Side-chain variants of a nanobody designed against a TetR family regulator

The starting design is a nanobody (VHH) modelled against a TetR family regulatory protein from Pseudonocardiaceae. It sits on a largely helical surface, which it meets with framework residues as well as its three complementarity-determining regions (CDRs).

Target sequence: MSTPRPVTESGDHPPSRRERFRQATIDEIKRTARAQMADEGPAGLSLRAVARAMNITPSALYRYFQGIDDLITALCVDAYNALADAVGTSVATVDERDPADHAARWWAFARGMREWAIANPADFALIYGTPLPGYEAPSEETRPAGLRFTGTALRILSDAVDAGAIDLDTALIQHRPTISDDLSAALDAAGIFSDRRGIAILLGAWTILQGHLTLELFGHFEWLHVEADVLFDEHVRAMMLTMGFDRAAAAPPRQSPSATPPR

Starting design: EVQLVESGGGLVQPGGSLRLSCAASGFTISEYNMSWVRQAPGKGLEWIGRINDKGKINYNPSLQSLVTISRDNSKNTLYLQMNSLRAEDTATYYCARIDLEDNFLVFYWGQGTTVTVSS

This is the structural model for those sequences.
Amino acid sequence: MSTPRPVTESGDHPPSRRERFRQATIDEIKRTARAQMADEGPAGLSLRAVARAMNITPSALYRYFQGIDDLITALCVDAYNALADAVGTSVATVDERDPADHAARWWAFARGMREWAIANPADFALIYGTPLPGYEAPSEETRPAGLRFTGTALRILSDAVDAGAIDLDTALIQHRPTISDDLSAALDAAGIFSDRRGIAILLGAWTILQGHLTLELFGHFEWLHVEADVLFDEHVRAMMLTMGFDRAAAAPPRQSPSATPPR
Amino acid sequence: EVQLVESGGGLVQPGGSLRLSCAASGFTISEYNMSWVRQAPGKGLEWIGRINDKGKINYNPSLQSLVTISRDNSKNTLYLQMNSLRAEDTATYYCARIDLEDNFLVFYWGQGTTVTVSS
Repeated sequence: MSTPRPVTESGDHPPSRRERFRQATIDEIKRTARAQMADEGPAGLSLRAVARAMNITPSALYRYFQGIDDLITALCVDAYNALADAVGTSVATVDERDPADHAARWWAFARGMREWAIANPADFALIYGTPLPGYEAPSEETRPAGLRFTGTALRILSDAVDAGAIDLDTALIQHRPTISDDLSAALDAAGIFSDRRGIAILLGAWTILQGHLTLELFGHFEWLHVEADVLFDEHVRAMMLTMGFDRAAAAPPRQSPSATPPR
Repeated sequence: EVQLVESGGGLVQPGGSLRLSCAASGFTISEYNMSWVRQAPGKGLEWIGRINDKGKINYNPSLQSLVTISRDNSKNTLYLQMNSLRAEDTATYYCARIDLEDNFLVFYWGQGTTVTVSS
């Protein structure tokens, strides 16, 4: 559940020269670390390797990050924000044409997530892969970015339920989860999922999307020689029918043909 | 700077009435979904009611007969009128702005104002 965000004055001032230099150095450290993750995956990341690539001592990095865990957390935050931006952009394209086309909004969300994951497999592995040994993500630092991503899905599905595009009475998922008082108050304050079956539907949708992408990106479908685009679209369509979209609404939008596979 | 300041709390007798205020600055209150929420000592948050950017008001059904939400756009202020107060209405009362366009799950809260209902 989101904690209230305090209103403060401190974020209104333009950054000083010292602050801009510090931020630029942080950005360079992160770019260097991303290059290492792209080459060797998240498990290959080390402060010593980053320092070496930047031609500085590892002790110089401690002015910016207190250890590898601090850097990993910052990279997780960046990955969640990039994912949120990608799905937000995909959904915005549908919203420009017809924001009441709830099924198209969900297709754009799902395909936007997949497109990002395929383009950024190391980042996907960082946030959804096997936990790194000895690292525990601090929820206070990572939660806001993760909630931006989750919030896009929440808004699309809540709007669809409110409009009747998702018919809760015909959905296969009928469970109303028991949730904390704080989450219940937050959902009511936002006017979201007054029927709590929407929560179970969101969680089911998330399970299918993340589960498919995890299996796809970590190579578990390679032995099947399956057209990955087709399989993904079938899973999204099945998910939408399970949620309570009708068959016409759940039909996949047309997309460009993929390259012809070799014989 | 976005700021929310609740006021009007205090000690009140059972059966009494109280009007709470939430003065907003740094944004226009009528452009956002605004809510009243309370937290009794040792309890979780309880939603009281909401007024959206179109002026539609929704209440917690269990409180609907006891509370009235209103807003004065010229003063950029949200109000909560509470009547027939009982000991169980003792709580800290918060005004919240809900950002539904960019930061869907991000809520901006005031510091709260404490209402104590006691003989």

The structures and binding outcomes described here are all computed predictions, with no measured affinities behind them. Numbering is sequential along each chain and follows no antibody scheme.

Binder S35 in CDR1 rests against target A189 and hydrogen-bonds to its backbone, while R50 in CDR2 hydrogen-bonds to the backbone of target D188 and lies against G191. In CDR3, I98 covers target A189 and A190, F107 meets A186, Y108 meets V7, and the backbone of L100 hydrogen-bonds to target R155. From the framework, L45 touches target D182 and hydrogen-bonds to it through its own backbone, W47 lies across target A185, D188 and A189, and W109 rests on target P4.

1. Taken alone, the S35L variant is predicted to bind less tightly than the running best, here the starting design. Serine at this CDR1 position fits against target A189 and hydrogen-bonds to its backbone. Leucine is bulkier and has no hydroxyl, so crowding and loss of that bond are both plausible causes, although the variant cannot be placed reliably enough to tell. S35 stays.

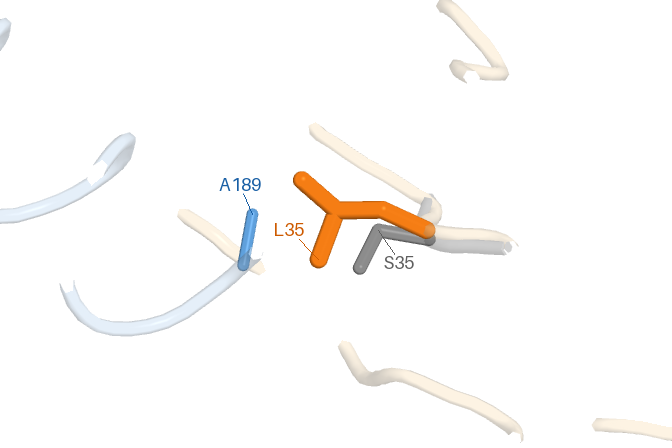
The S35L swap laid onto the earlier design's pose, with the old side chain in gray, the new one in orange and target A189 in blue. Throughout, dashed lines are the polar contacts of just the one model drawn; the discussion ignores those that don't recur across predictions.

2. For the variant with L105T and Y108K, the computed verdict is detrimental. In the running best, CDR3 residue L105 only grazes target L154, and Y108 lies against target V7. Both swaps put a more polar side chain in place of a largely nonpolar one, which may cost hydrophobic contact. No dependable pose emerges, and the effects of the swaps cannot be separated. Neither is kept.

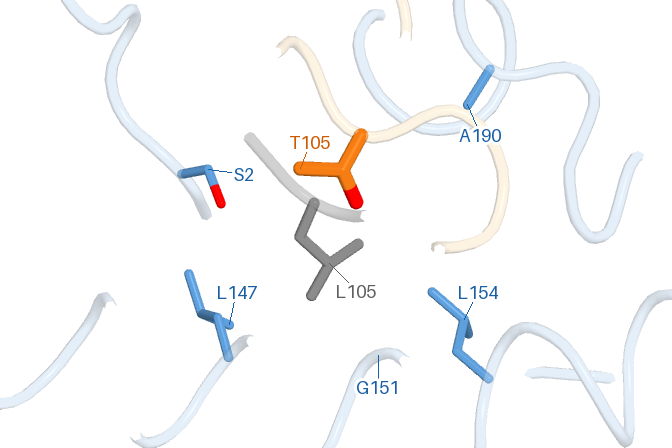
The L105T swap laid onto the earlier design's pose, with target S2, L147, G151, L154 and A190.

3. If L100W is introduced, the prediction for binding is a large improvement. Leucine at this CDR3 position offers a backbone hydrogen bond to target R155, whereas tryptophan spreads over target G151, L154, R155 and I192. Glycine leaves room on the face of a helix, and the broad indole ring probably fills that room while reaching the nonpolar groups nearby. The rest of the loop also engages: binder D102 gains a salt bridge with target R148, N103 a hydrogen bond to target R155, and L105 a contact with target A190. This variant becomes the running best.

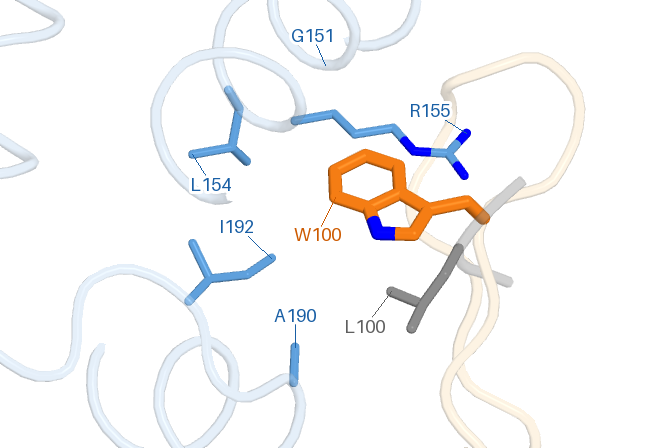
The L100W swap, with target G151, L154, R155, A190 and I192.

4. With R50Y in place, the binder is expected to fall far short of the running best. The CDR2 arginine reaches the backbone of target D188 and lies along G191, and its long, flexible side chain is well suited to donating a hydrogen bond to a carbonyl. A rigid tyrosine ring probably cannot reproduce that geometry, though the variant has no trustworthy pose in which to check. R50 is retained.

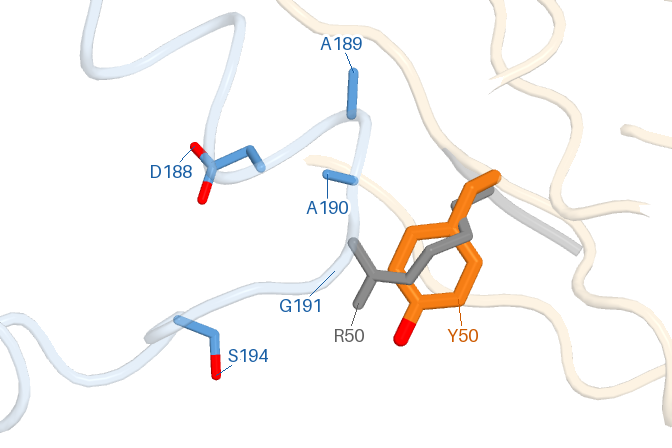
The R50Y swap, with target D188, A189, A190, G191 and S194.

5. When W100Q is introduced into the running best, predicted binding is greatly weakened. Tryptophan covers target G151, L154, R155 and I192, while the placement of the glutamine variant is uncertain. Glutamine can donate a hydrogen bond, as the indole can, but lacks its wide nonpolar face. This suggests that the site depends mainly on surface coverage. W100 stays.

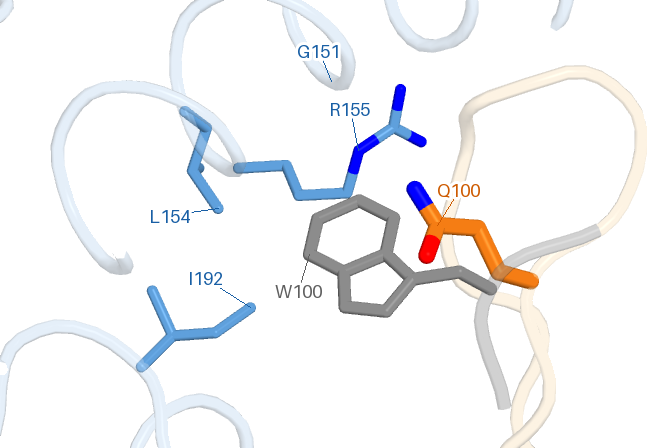
The W100Q swap, with target G151, L154, R155 and I192.

6. Taken together, I98L and F104H give a variant predicted to bind less tightly than the running best. Both CDR3 positions keep their partners, with L98 on target A189 and A190 and H104 on target L147 and R148. Elsewhere, binder N103 loses its hydrogen bond to target R155. Altered branching at 98 or a more polar ring at 104 could disturb the loop, but neither swap can be singled out. Both are dropped.

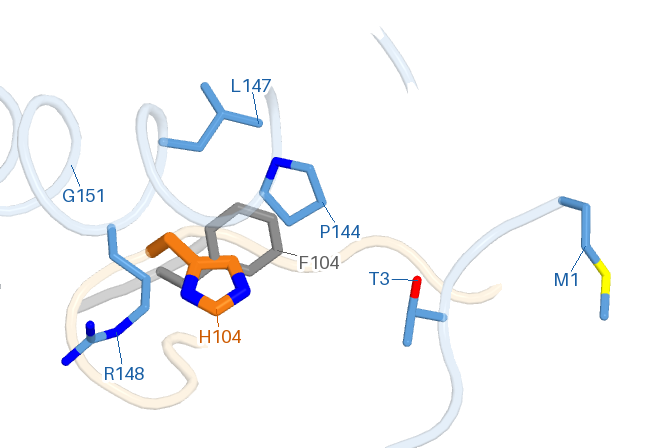
The F104H swap, with target M1, T3, P144, L147, R148 and G151.

7. For the W100Y variant, the computed verdict is strongly detrimental. Tyrosine still touches target R155 but gives up the contacts that tryptophan makes with G151, L154 and I192. The binder shifts on the target, and the salt bridge from binder D102 to target R148 is lost. An aromatic ring is apparently not sufficient: leucine, glutamine and tyrosine all fare much worse here, which points to the size and shape of the indole. The running best is unchanged.

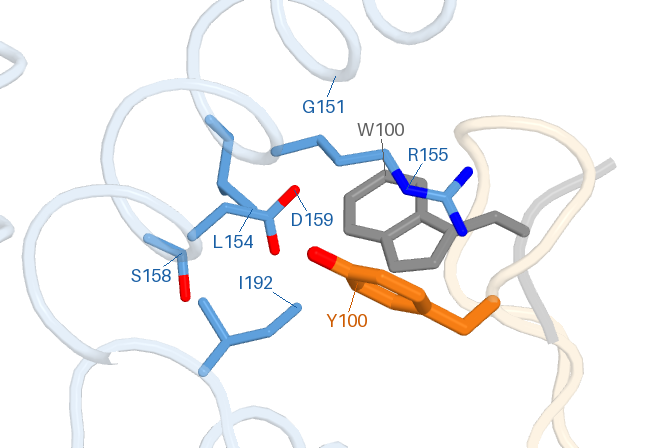
The W100Y swap, with target G151, L154, R155, S158, D159 and I192.

8. If S35L and R50K are introduced together, the prediction is a large impairment of binding. The swaps replace the side chains that hydrogen-bond to the target backbone at A189 and D188, respectively, and no reliable pose is found. Lysine keeps the positive charge but lacks the reach and multiple donor groups of arginine. S35L is already unfavorable in variant 1, but on a different background, so the share due to R50K remains unclear. Neither swap is carried forward.

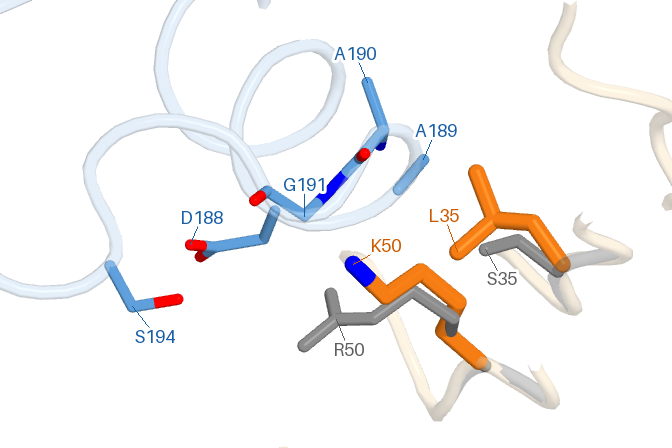
The R50K and S35L swaps laid onto the earlier design's pose, with target D188, A189, A190, G191 and S194.

9. With N33G and S35N in place, the modelled binder underperforms the running best by a wide margin. Before these CDR1 swaps, N33 only brushes target A190, and S35 hydrogen-bonds to the backbone of target A189. Afterwards the binder's position is poorly defined. Asparagine is polar but may be too long for the space that serine occupies, and glycine may loosen the loop. Either could account for the result, and both are set aside.

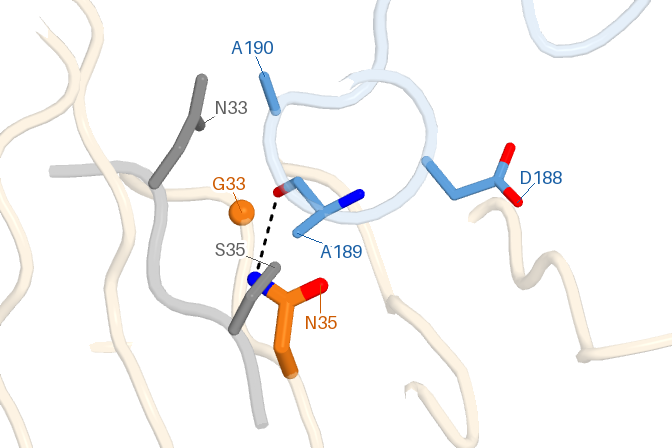
The S35N and N33G swaps, with target D188, A189 and A190.

10. When D102Y and N103Q are introduced into the running best, binding is predicted to weaken sharply. In CDR3, D102 pairs with target R148, while N103 touches target T152 and hydrogen-bonds to R155. Tyrosine removes the negative charge that suits this arginine-bearing helix, and glutamine moves the amide outward by a methylene group. Either change may matter, but the new contacts cannot be modelled with confidence. D102 and N103 remain.

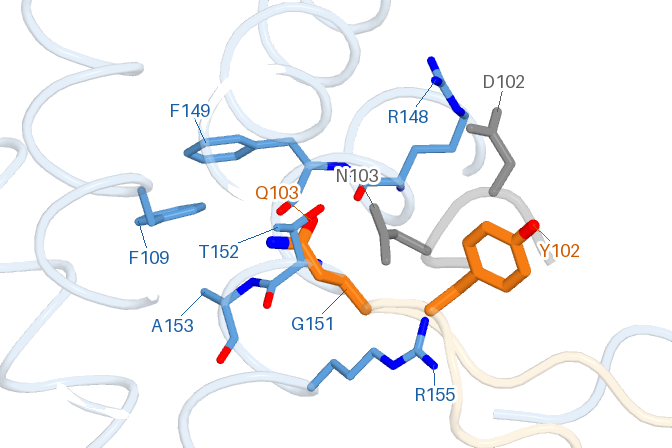
The N103Q and D102Y swaps laid onto the earlier design's pose, with target F109, R148, F149, G151, T152, A153 and R155.

11. Taken alone, the S35D variant is expected to bind far less tightly than the running best. The serine hydroxyl can donate a hydrogen bond to the backbone of target A189, which a charged aspartate cannot do. The swap would also press a larger, strongly hydrated group against a nonpolar alanine. These are inferences from chemistry, since the variant settles into no clear pose. S35 is kept.

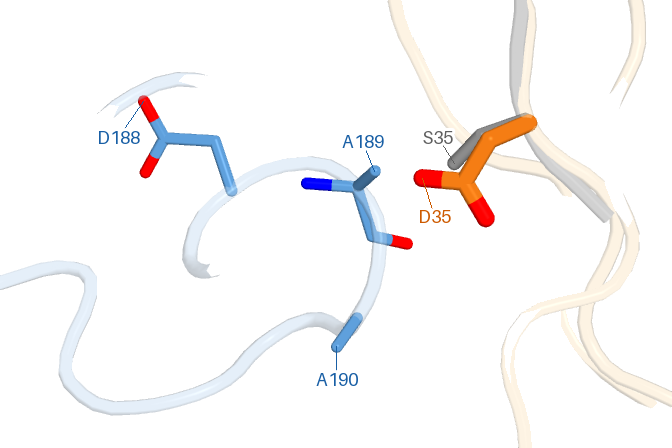
The S35D swap laid onto the earlier design's pose, with target D188, A189 and A190.

12. For the variant with D99T and N103D, the predicted effect is detrimental. Position 99 in CDR3 has no consistent target contact before or after. D103 still touches target T152 but lacks the hydrogen bond that asparagine makes to R155, even though its charge might seem to suit an arginine. The salt bridge from binder D102 to target R148 and the contact of L105 with target A190 also disappear. New framework contacts, Y94 with target P4 and W109 with target R5, apparently do not compensate. Either swap could have rearranged the loop, and neither is kept.

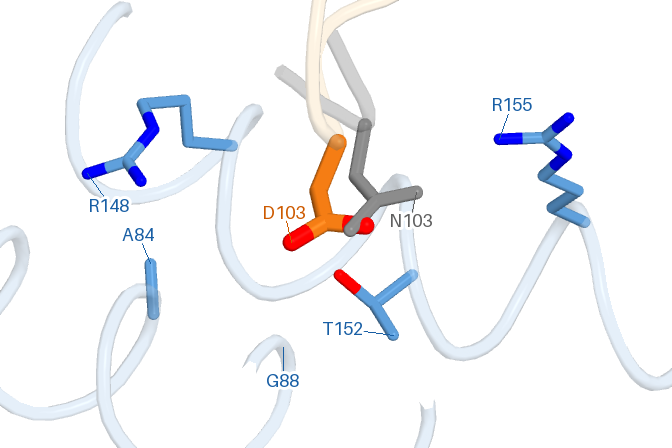
The N103D swap, with target A84, G88, R148, T152 and R155.

13. If S35I is introduced, the computed result is a large impairment of binding. Isoleucine removes the hydroxyl that bonds to target A189 and adds a branch close to the binder's backbone, and the variant yields no convincing pose. Leucine, asparagine, aspartate and isoleucine differ in polarity but are all larger than serine, so limited room is the simplest explanation that fits them all. S35 stays.

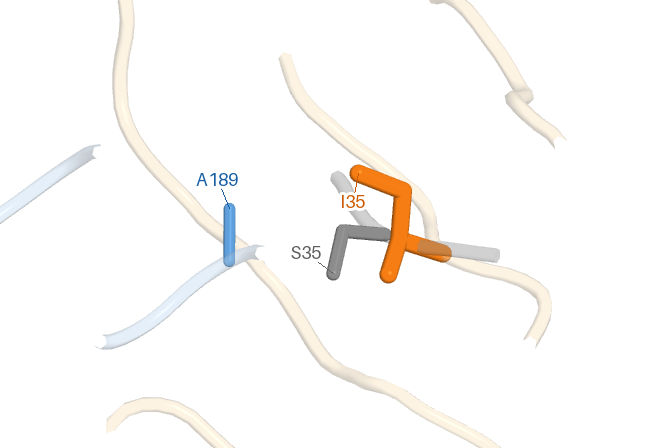
The S35I swap, with target A189.

14. With F104V and V106I in place, the binder is predicted to outbind the running best. Valine at 104 meets the same target residues as phenylalanine, L147 and R148. V106 skims target R5, whereas I106 makes no lasting target contact. The contacts do not explain the gain. A compact side chain at 104 or better packing within CDR3 may help, but neither swap is tested alone. Both are carried forward in the new running best.

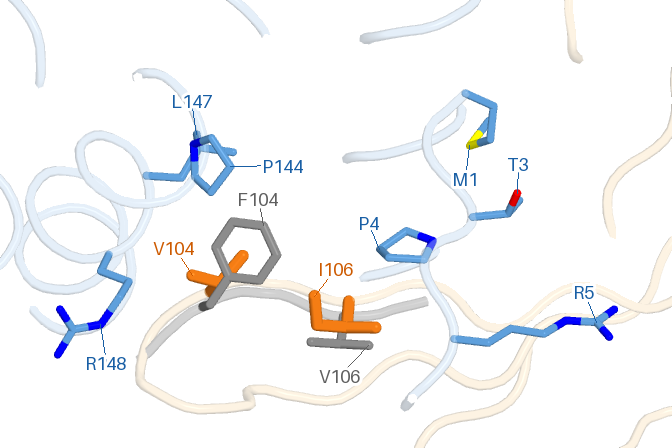
The F104V and V106I swaps, with target M1, T3, P4, R5, P144, L147 and R148.

15. When V104E is introduced into the running best, modelled binding is weakened. Glutamate lies against target L147 and R148, as valine does, but gains no salt bridge with the arginine. Binder D102 loses its close packing against target R148, and N103 loses a hydrogen bond to target T152. A carboxylate beside the target's leucine and near the binder's own D102 probably suits this spot less well than a nonpolar group. V104 is retained.

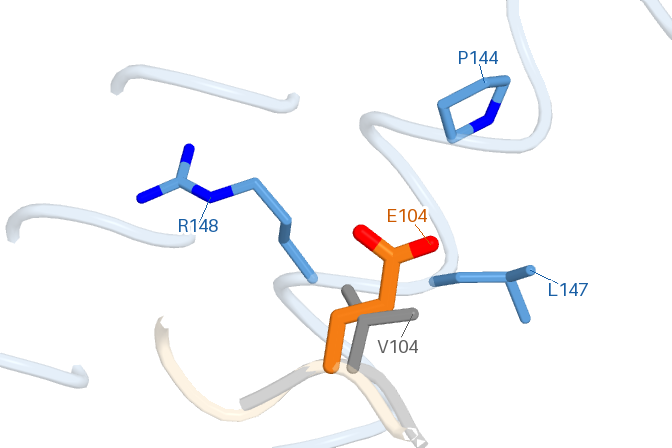
The V104E swap, with target P144, L147 and R148.

The best design overall is variant 14, which carries L100W, F104V and V106I. It is predicted to bind far better than the starting design, and its interface is modelled with confidence.

Final design: EVQLVESGGGLVQPGGSLRLSCAASGFTISEYNMSWVRQAPGKGLEWIGRINDKGKINYNPSLQSLVTISRDNSKNTLYLQMNSLRAEDTATYYCARIDWEDNVLIFYWGQGTTVTVSS

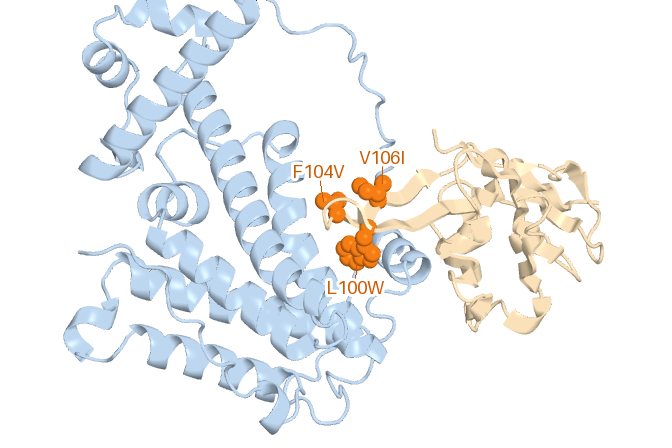
The whole final complex, with the target in pale blue, the binder in pale orange and the side chains that differ from the start as orange spheres.

The predictions favor a binder that engages two neighboring parts of this target. Along target D182 to I192, small side chains leave the backbone accessible. Here the favored binder has a small hydroxyl side chain at 35 and arginine at 50 to bond to that backbone, with L45, W47, I98, L105 and F107 supplying nonpolar cover. Framework W109 adds contact with target S2 and T3 at the N-terminus.

Along the target helix from L147 to R155, the clearest preference is for tryptophan at binder position 100, which also bridges to target I192. Beside it, the predictions favor aspartate at 102 facing target R148, asparagine at 103 bonding to target T152 and R155, and a nonpolar residue at 104, best as valine accompanied by I106. The evidence for 98, 102, 103 and 106 comes only from paired swaps and is less specific. The changes to avoid are larger side chains at 35, tyrosine at 50, smaller side chains at 100, and added negative charge at 104 or possibly 103, despite the target's nearby arginines.